# Fitting a nanobody to a phage tail assembly protein

The surface covered by this nanobody consists of helical segments, an adjoining acidic loop and a short stretch of strand. It belongs to a phage tail assembly protein from Eubacteriales, and the sequence may represent only one domain. All structures and outcomes here were predicted by computation, and none came from an assay.

Target: MYQEISLRLNDGSEQKFPFLATGTTAYRYKQVFHQDLMILLNKMENSEDDQTDMTVGDKLAFIMNAQAEKKDMNRLNVDAFLTWADQFDGAELFLHMQEFVTLYLGSRRTTSKPKKEAAQLKGK

Starting nanobody: QVQLVESGGGLVQPGGSLRLSCAASGFTGRNFVMGWFRQDPGKEREFVAALRWRDGSTAYADSVKGRFTISRDNAKNTLYLQMNNPKPEDTAVYYCARSFLGDFSDSERQYAYWGQGTQVTVSS

Here is the predicted structure of the unmutated complex.
Amino acid sequence: MYQEISLRLNDGSEQKFPFLATGTTAYRYKQVFHQDLMILLNKMENSEDDQTDMTVGDKLAFIMNAQAEKKDMNRLNVDAFLTWADQFDGAELFLHMQEFVTLYLGSRRTTSKPKKEAAQLKGK
Amino acid sequence: QVQLVESGGGLVQPGGSLRLSCAASGFTGRNFVMGWFRQDPGKEREFVAALRWRDGSTAYADSVKGRFTISRDNAKNTLYLQMNNPKPEDTAVYYCARSFLGDFSDSERQYAYWGQGTQVTVSS
């Protein structure tokens, strides 16, 4: 599942960044960050309080951006993530966390054909 | 695994009323938003109304304000849309949606889970 999302860079400009969620997204997340993405998302979704791991969205965005830009996946590591994330204000990626998670979760629904794929093309 | 099932769609006369239901299952937390979107064939999906599950607060699109009421039955995990005084322009497929976390939005990109939709037709 593919989407472009406008993000504000440190210089104040906005730029569209491509994001691609694939069947290997969670595997690559675990290879780079040594954490199970689905366990983390299930904990966040089923929590009774507002406690949220603020870095899950940022890390997921990094993996999906690298996939969309066809980067060498064997060269992805924590340092590459930090370098990539540093181009944004610390709050910018967090403000889009629900968008990143929604894109990933939508990629796991190949048979439902939800209308949201057509609406995502509207660019709002 | 979150599942949303809409019901209650059908034919209604202008000035009448109709109540849509959305049965939600597969979660234990309360930090999310549920809402209704609608779509005509070949058009973009349009926000109708949303309800934050944690505190019951609501938001409405201007086009339905005062005519439609969103509500819930917390014990049944069911969301409702009461459609009073429907107009021909309210004819659409109505979708129930749920966000991953509890931030209000009128953007479908913020909603991770979707039902299959229910048709509402307003006729003379």

Numbering is sequential along each chain, with no antibody numbering scheme. Mutations always belong to the binder. Each variant was made from, and compared with, the best design so far, called the reference, which changed only where stated.

## 1. F100M, E108N and R109F

Together, these CDR3 mutations were predicted to weaken binding. In the reference, F100 rested against target L41, M44, E45, V101 and L105. E108 formed a salt bridge with target K122, while R109 paired with target E99 and reached the strand at Q3 and E4. Losing the charges or the ring may have mattered, but the variant could not be placed reliably.

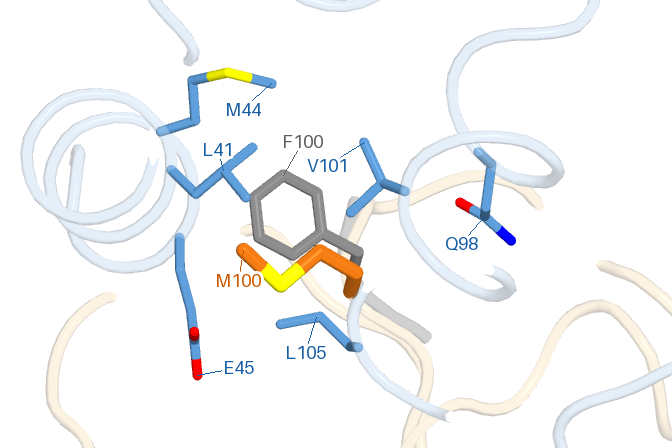
F100M near target L41, M44, E45, V101 and L105, with the old side chain gray, the new one orange and target residues blue. In every panel, a dashed line is a polar contact in that particular model; the text goes by what most predictions agree on, which may be fewer bonds.

## 2. N31D, F100L and Y113E

This variant underperformed in silico. N31 in CDR1 had hydrogen-bonded to target D50, and Y113 in CDR3 to target E45. Both replacements risked repulsion between acids, while leucine shrank the hydrophobic side chain at 100. With no dependable pose, these explanations remained tentative.

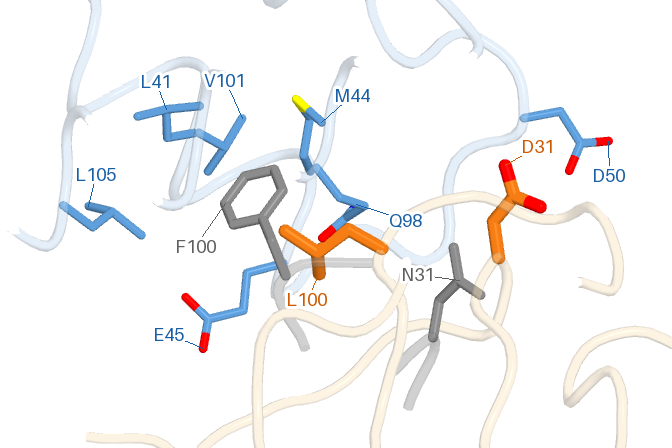
F100L and N31D with target L41, M44, E45, D50, V101 and L105.

## 3. L101I

This CDR3 mutation left predicted binding about unchanged. Leucine had packed on target Q98. In a shifted pose, isoleucine leaned on target M44 and M97 and kept the backbone hydrogen bond to Q98, though binder Q110 lost its own bond there. Gains and losses may have canceled.

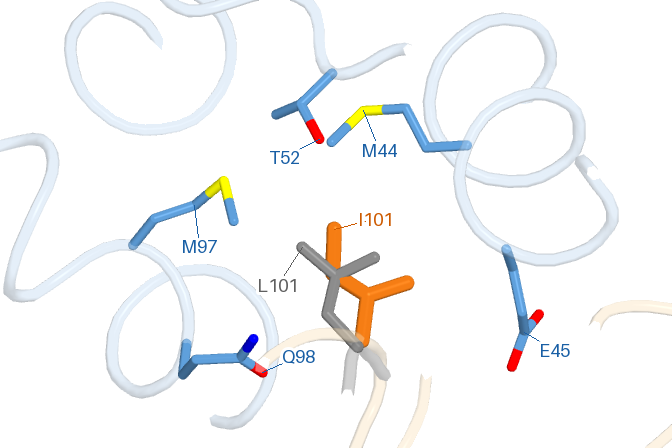
L101I beside target M44, M97 and Q98.

## 4. N31A and A112S

The pair was computed to be unfavorable. Alanine could not reproduce the side-chain hydrogen bond from N31 to target D50, and serine added polarity where A112, in CDR3, had packed on target T102. The binding geometry was uncertain, and neither mutation could be singled out.

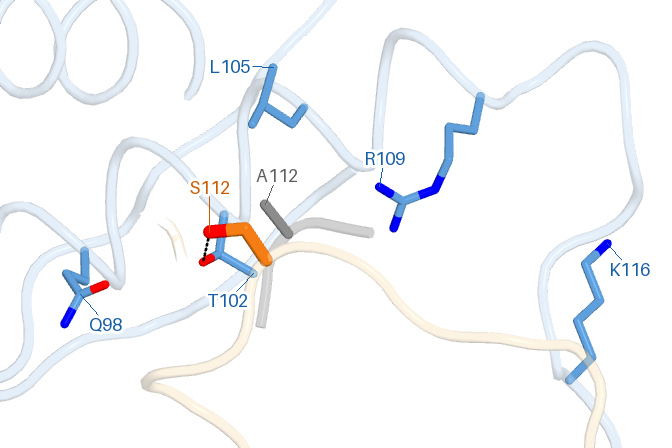
A112S near target T102, L105 and R109.

## 5. S99T

S99T, in CDR3, was predicted to strengthen binding and became the reference. Serine had only grazed target Q98, whereas threonine, with its extra methyl group, packed against it. Binder D103 gained a backbone hydrogen bond to Q98 and binder Q110 settled against target E99, although binder L101 stopped packing on Q98. The added bulk probably improved the loop's fit.

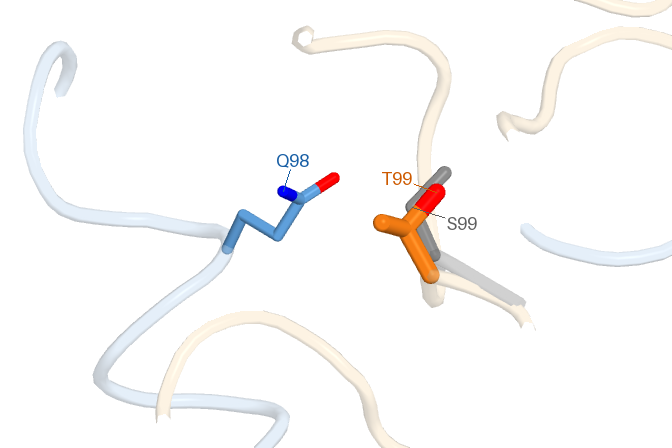
S99T next to target Q98.

## 6. T28W, G29L and Y113T

This combination was predicted to bind far worse, and no reliable pose emerged. In CDR1, T28 had hydrogen-bonded to target N46 and G29 had skimmed target E45 through S47, so bulky replacements may have crowded that edge. Threonine at 113 probably lacked tyrosine's reach to target E45.

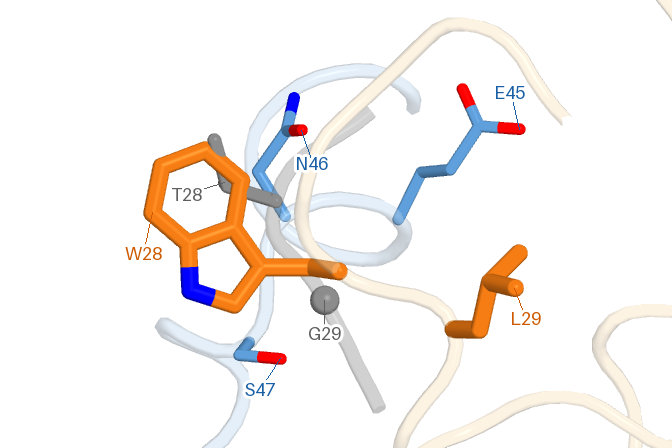
T28W and G29L, laid onto the earlier pose, near target E45, N46 and S47.

## 7. F100L

On its own, F100L underperformed in silico. Leucine still touched target M44, E45 and V101 and added a backbone hydrogen bond to target Q98, but it no longer reached target L41 or L105. CDR1 gained backbone bonds to target S47, while binder R98 lost its salt bridge to target E45 and binder D103 its bond to Q98. In this background, the losses apparently outweighed the gains.

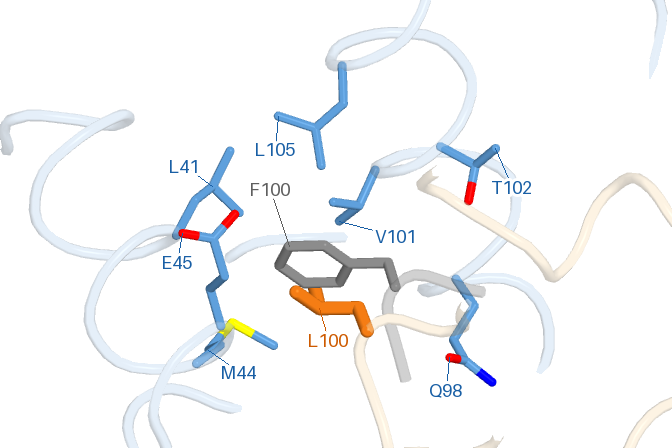
F100L among target L41, M44, E45, V101 and L105.

## 8. N31W, D103Y and Q110S

These mutations were computed to be highly favorable, and all were carried into the new reference. N31 had by then no steady contact. With the pose shifted, tryptophan lay against target D49 and D50 and formed a backbone hydrogen bond with target S47.

In CDR3, Y103 kept the aspartate's backbone bond to target Q98, packed on target D50, F94 and Q98, and hydrogen-bonded to target D50 and T52. Tyrosine plausibly suited this mixed site by offering both a ring and a hydroxyl without negative charge. S110 gave up glutamine's hold on target Q98 and E99, and binder R109 lost its salt bridge. The predicted gain belonged to the set as a whole.

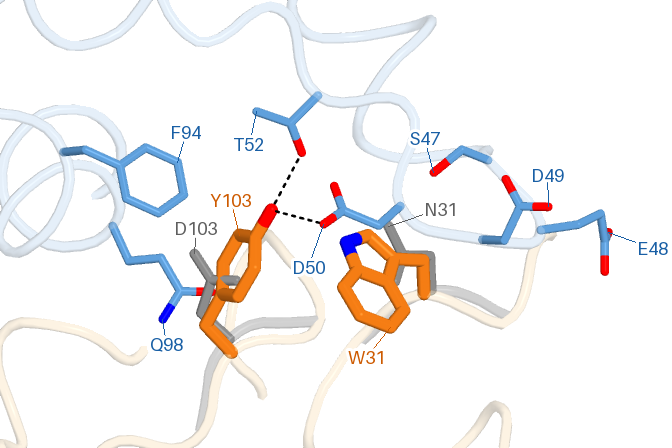
D103Y and N31W with target S47, D49, D50, T52, F94 and Q98, the old binder laid onto the new pose.

## 9. Y111N

This single CDR3 mutation was predicted to weaken binding sharply, leaving no trustworthy pose. Y111 had only brushed target T102, so its contacts did not explain the result. The ring may have supported the shape of the loop itself.

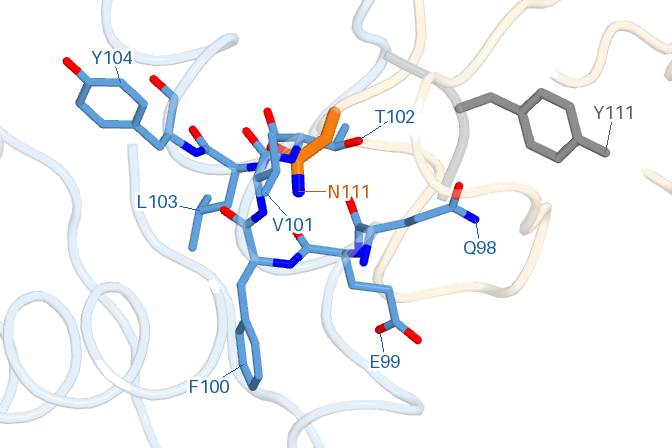
Y111N, laid onto the earlier pose, near target Q98, E99 and T102.

## 10. R54Y and S105L

The variant fell far short of the reference in silico and could not be positioned with confidence. R54 in CDR2 had hydrogen-bonded to the backbone of target E48 and packed on target D49, so tyrosine removed a positive charge beside the acidic loop. S105 in CDR3 had scarcely met target Q98, and leucine may have been hard to accommodate there.

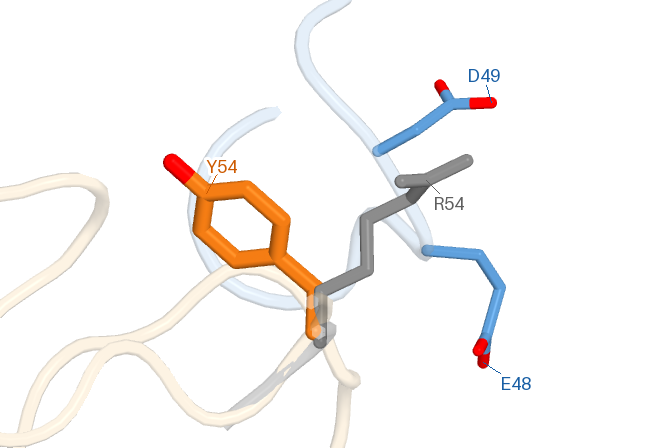
R54Y, laid onto the earlier pose, beside target E48 and D49.

## 11. F100Y and Y103A

Together these were computed to be strongly unfavorable. Although the pose shifted, Y100 retained the phenylalanine's packing and added a hydrogen bond to the backbone of target L41. A103 kept only its backbone bond to target Q98, losing target D50, T52 and F94. That loss seemed the likelier cause, though the mutations were not separated.

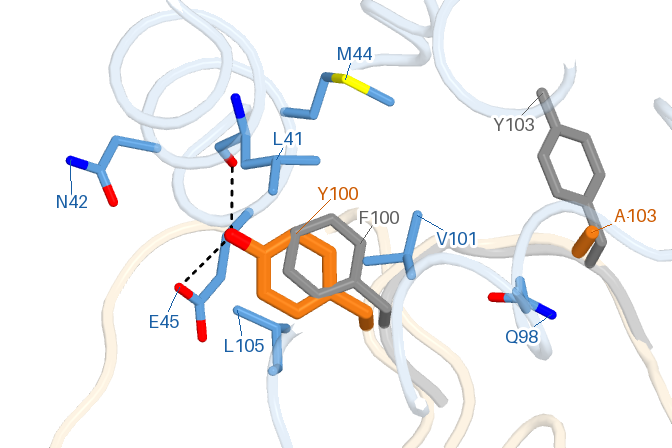
F100Y and Y103A with target L41, E45, Q98, V101 and L105.

## 12. R30K, T99H and R109E

Predicted binding was much worse, with no credible pose. R30 in CDR1 had made a backbone bond with target S47 and a salt bridge with target E48, and lysine at least preserved its charge. Histidine may have crowded the spot where T99 met target Q98. Glutamate at 109 risked repulsion from target E4 and E99, both contacted by the arginine.

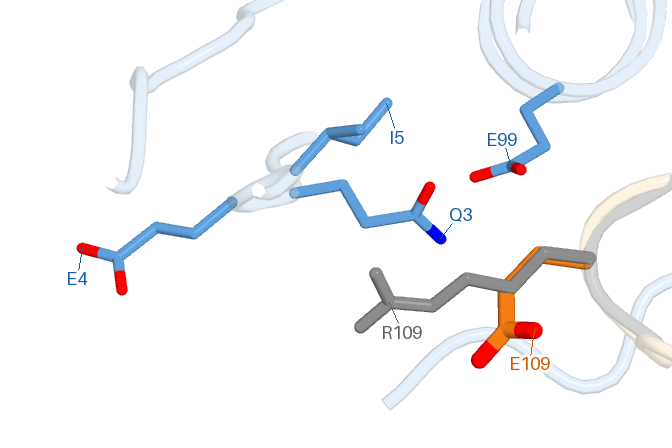
R109E, laid onto the earlier pose, near target Q3, E4, I5 and E99.

## 13. W31M and Y113G

This pair underperformed by a wide margin in silico. In a shifted pose, methionine touched target E45, S47 and E48 instead of tryptophan's D49 and D50, and glycine lost tyrosine's hold on target E45. Binder T28, R30 and R54 also lost contacts, suggesting that one or both rings had helped seat the neighboring loops.

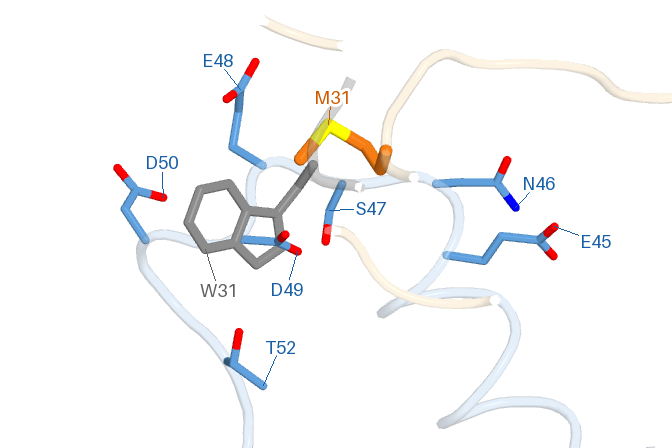
W31M along target E45 through D50.

## 14. Y103M

Y103M was predicted to bind worse. Methionine kept the packing on target F94 and Q98 and the backbone bond to Q98, but lost target D50 and T52. Binder R30 also traded its salt bridge with target E48 for simple packing. Hydrophobic bulk alone appeared unable to replace tyrosine's ring and hydroxyl.

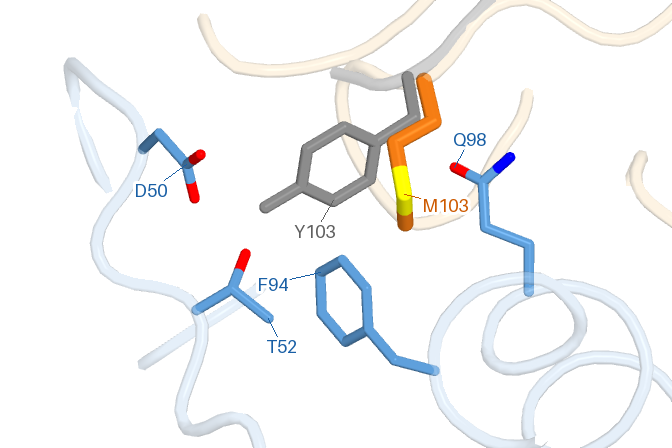
Y103M with target D50, T52, F94 and Q98.

## 15. R98S, L101I and Y113R

These CDR3 mutations were predicted to weaken binding greatly. They removed both the R98 salt bridge and the Y113 hydrogen bond to target E45, and the new arginine apparently did not compensate. L101, which had packed on target M44, M97 and Q98, had tolerated isoleucine earlier. That pointed toward the other mutations, though no reliable pose was available to check.

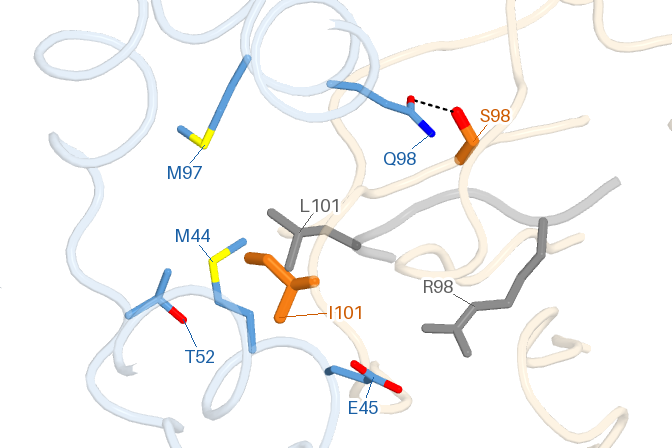
L101I and R98S near target M44, E45, M97 and Q98.

## 16. F100L and L101V

The pair outperformed the reference in silico and was kept. L100 gave up target L41 and L105, retained target E45 and V101, and picked up target M44. Valine at 101 preserved leucine's contacts with target M44, M97 and Q98. Binder V2 met target E45, T28 regained a backbone bond to target N46, and W31 packed on target S47, while R54 lost its bond to the backbone of target E48.

F100L alone had been computed to be unfavorable in variant 7. The smaller neighbor, the mutations adopted in variant 8, or both may have changed how it fitted.

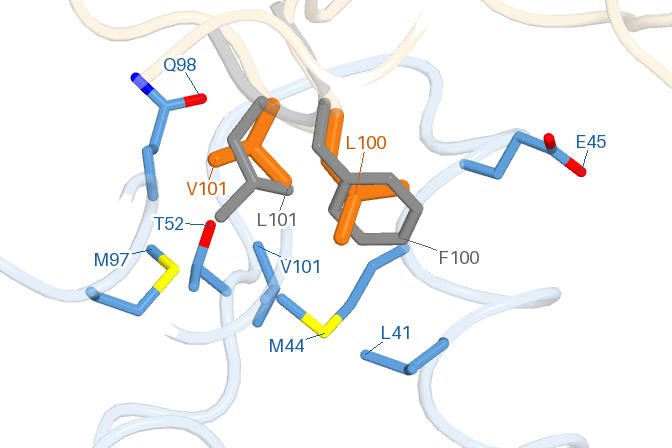
F100L and L101V with target L41, M44, E45, M97, Q98 and V101.

## The best design

Variant 16 was the best overall, carrying N31W, S99T, F100L, L101V, D103Y and Q110S. It had a confidently modelled interface and was predicted to bind far better than the starting nanobody.

Final nanobody: QVQLVESGGGLVQPGGSLRLSCAASGFTGRWFVMGWFRQDPGKEREFVAALRWRDGSTAYADSVKGRFTISRDNAKNTLYLQMNNPKPEDTAVYYCARTLVGYFSDSERSYAYWGQGTQVTVSS

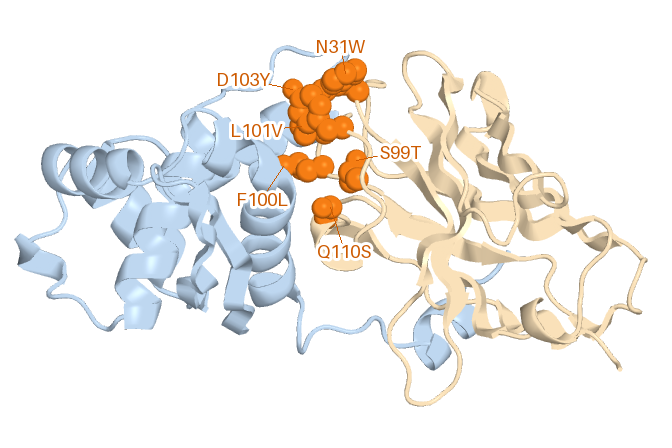
The final complex, with the target pale blue, the binder pale orange and side chains that differ from the start as orange spheres.

## What this target wants from a binder

On the helices, the predictions favored a CDR3 with threonine at 99 against target Q98 and hydrophobic side chains at 100 and 101 covering target M44, M97 and V101. The best sizes for that pair appeared to depend on context. Tyrosine was preferred at 103, where it linked target F94 and Q98 to D50 and T52.

Along the acidic loop, the favored design placed W31 against target D49 and D50, with R30 and R54 pairing with target E48. Binder T28 held target N46, R98 and Y113 held target E45, and R109 reached the strand. These positions were varied only in combinations, so their individual importance remained less certain.

The predictions argued against replacing Y103 with methionine or Y111 with asparagine, even though Y111 hardly met the target. More tentatively, they disfavored bulky residues at binder 28 and 29, removal of the interface arginines or Y113, and new negative charges facing the target's acidic residues.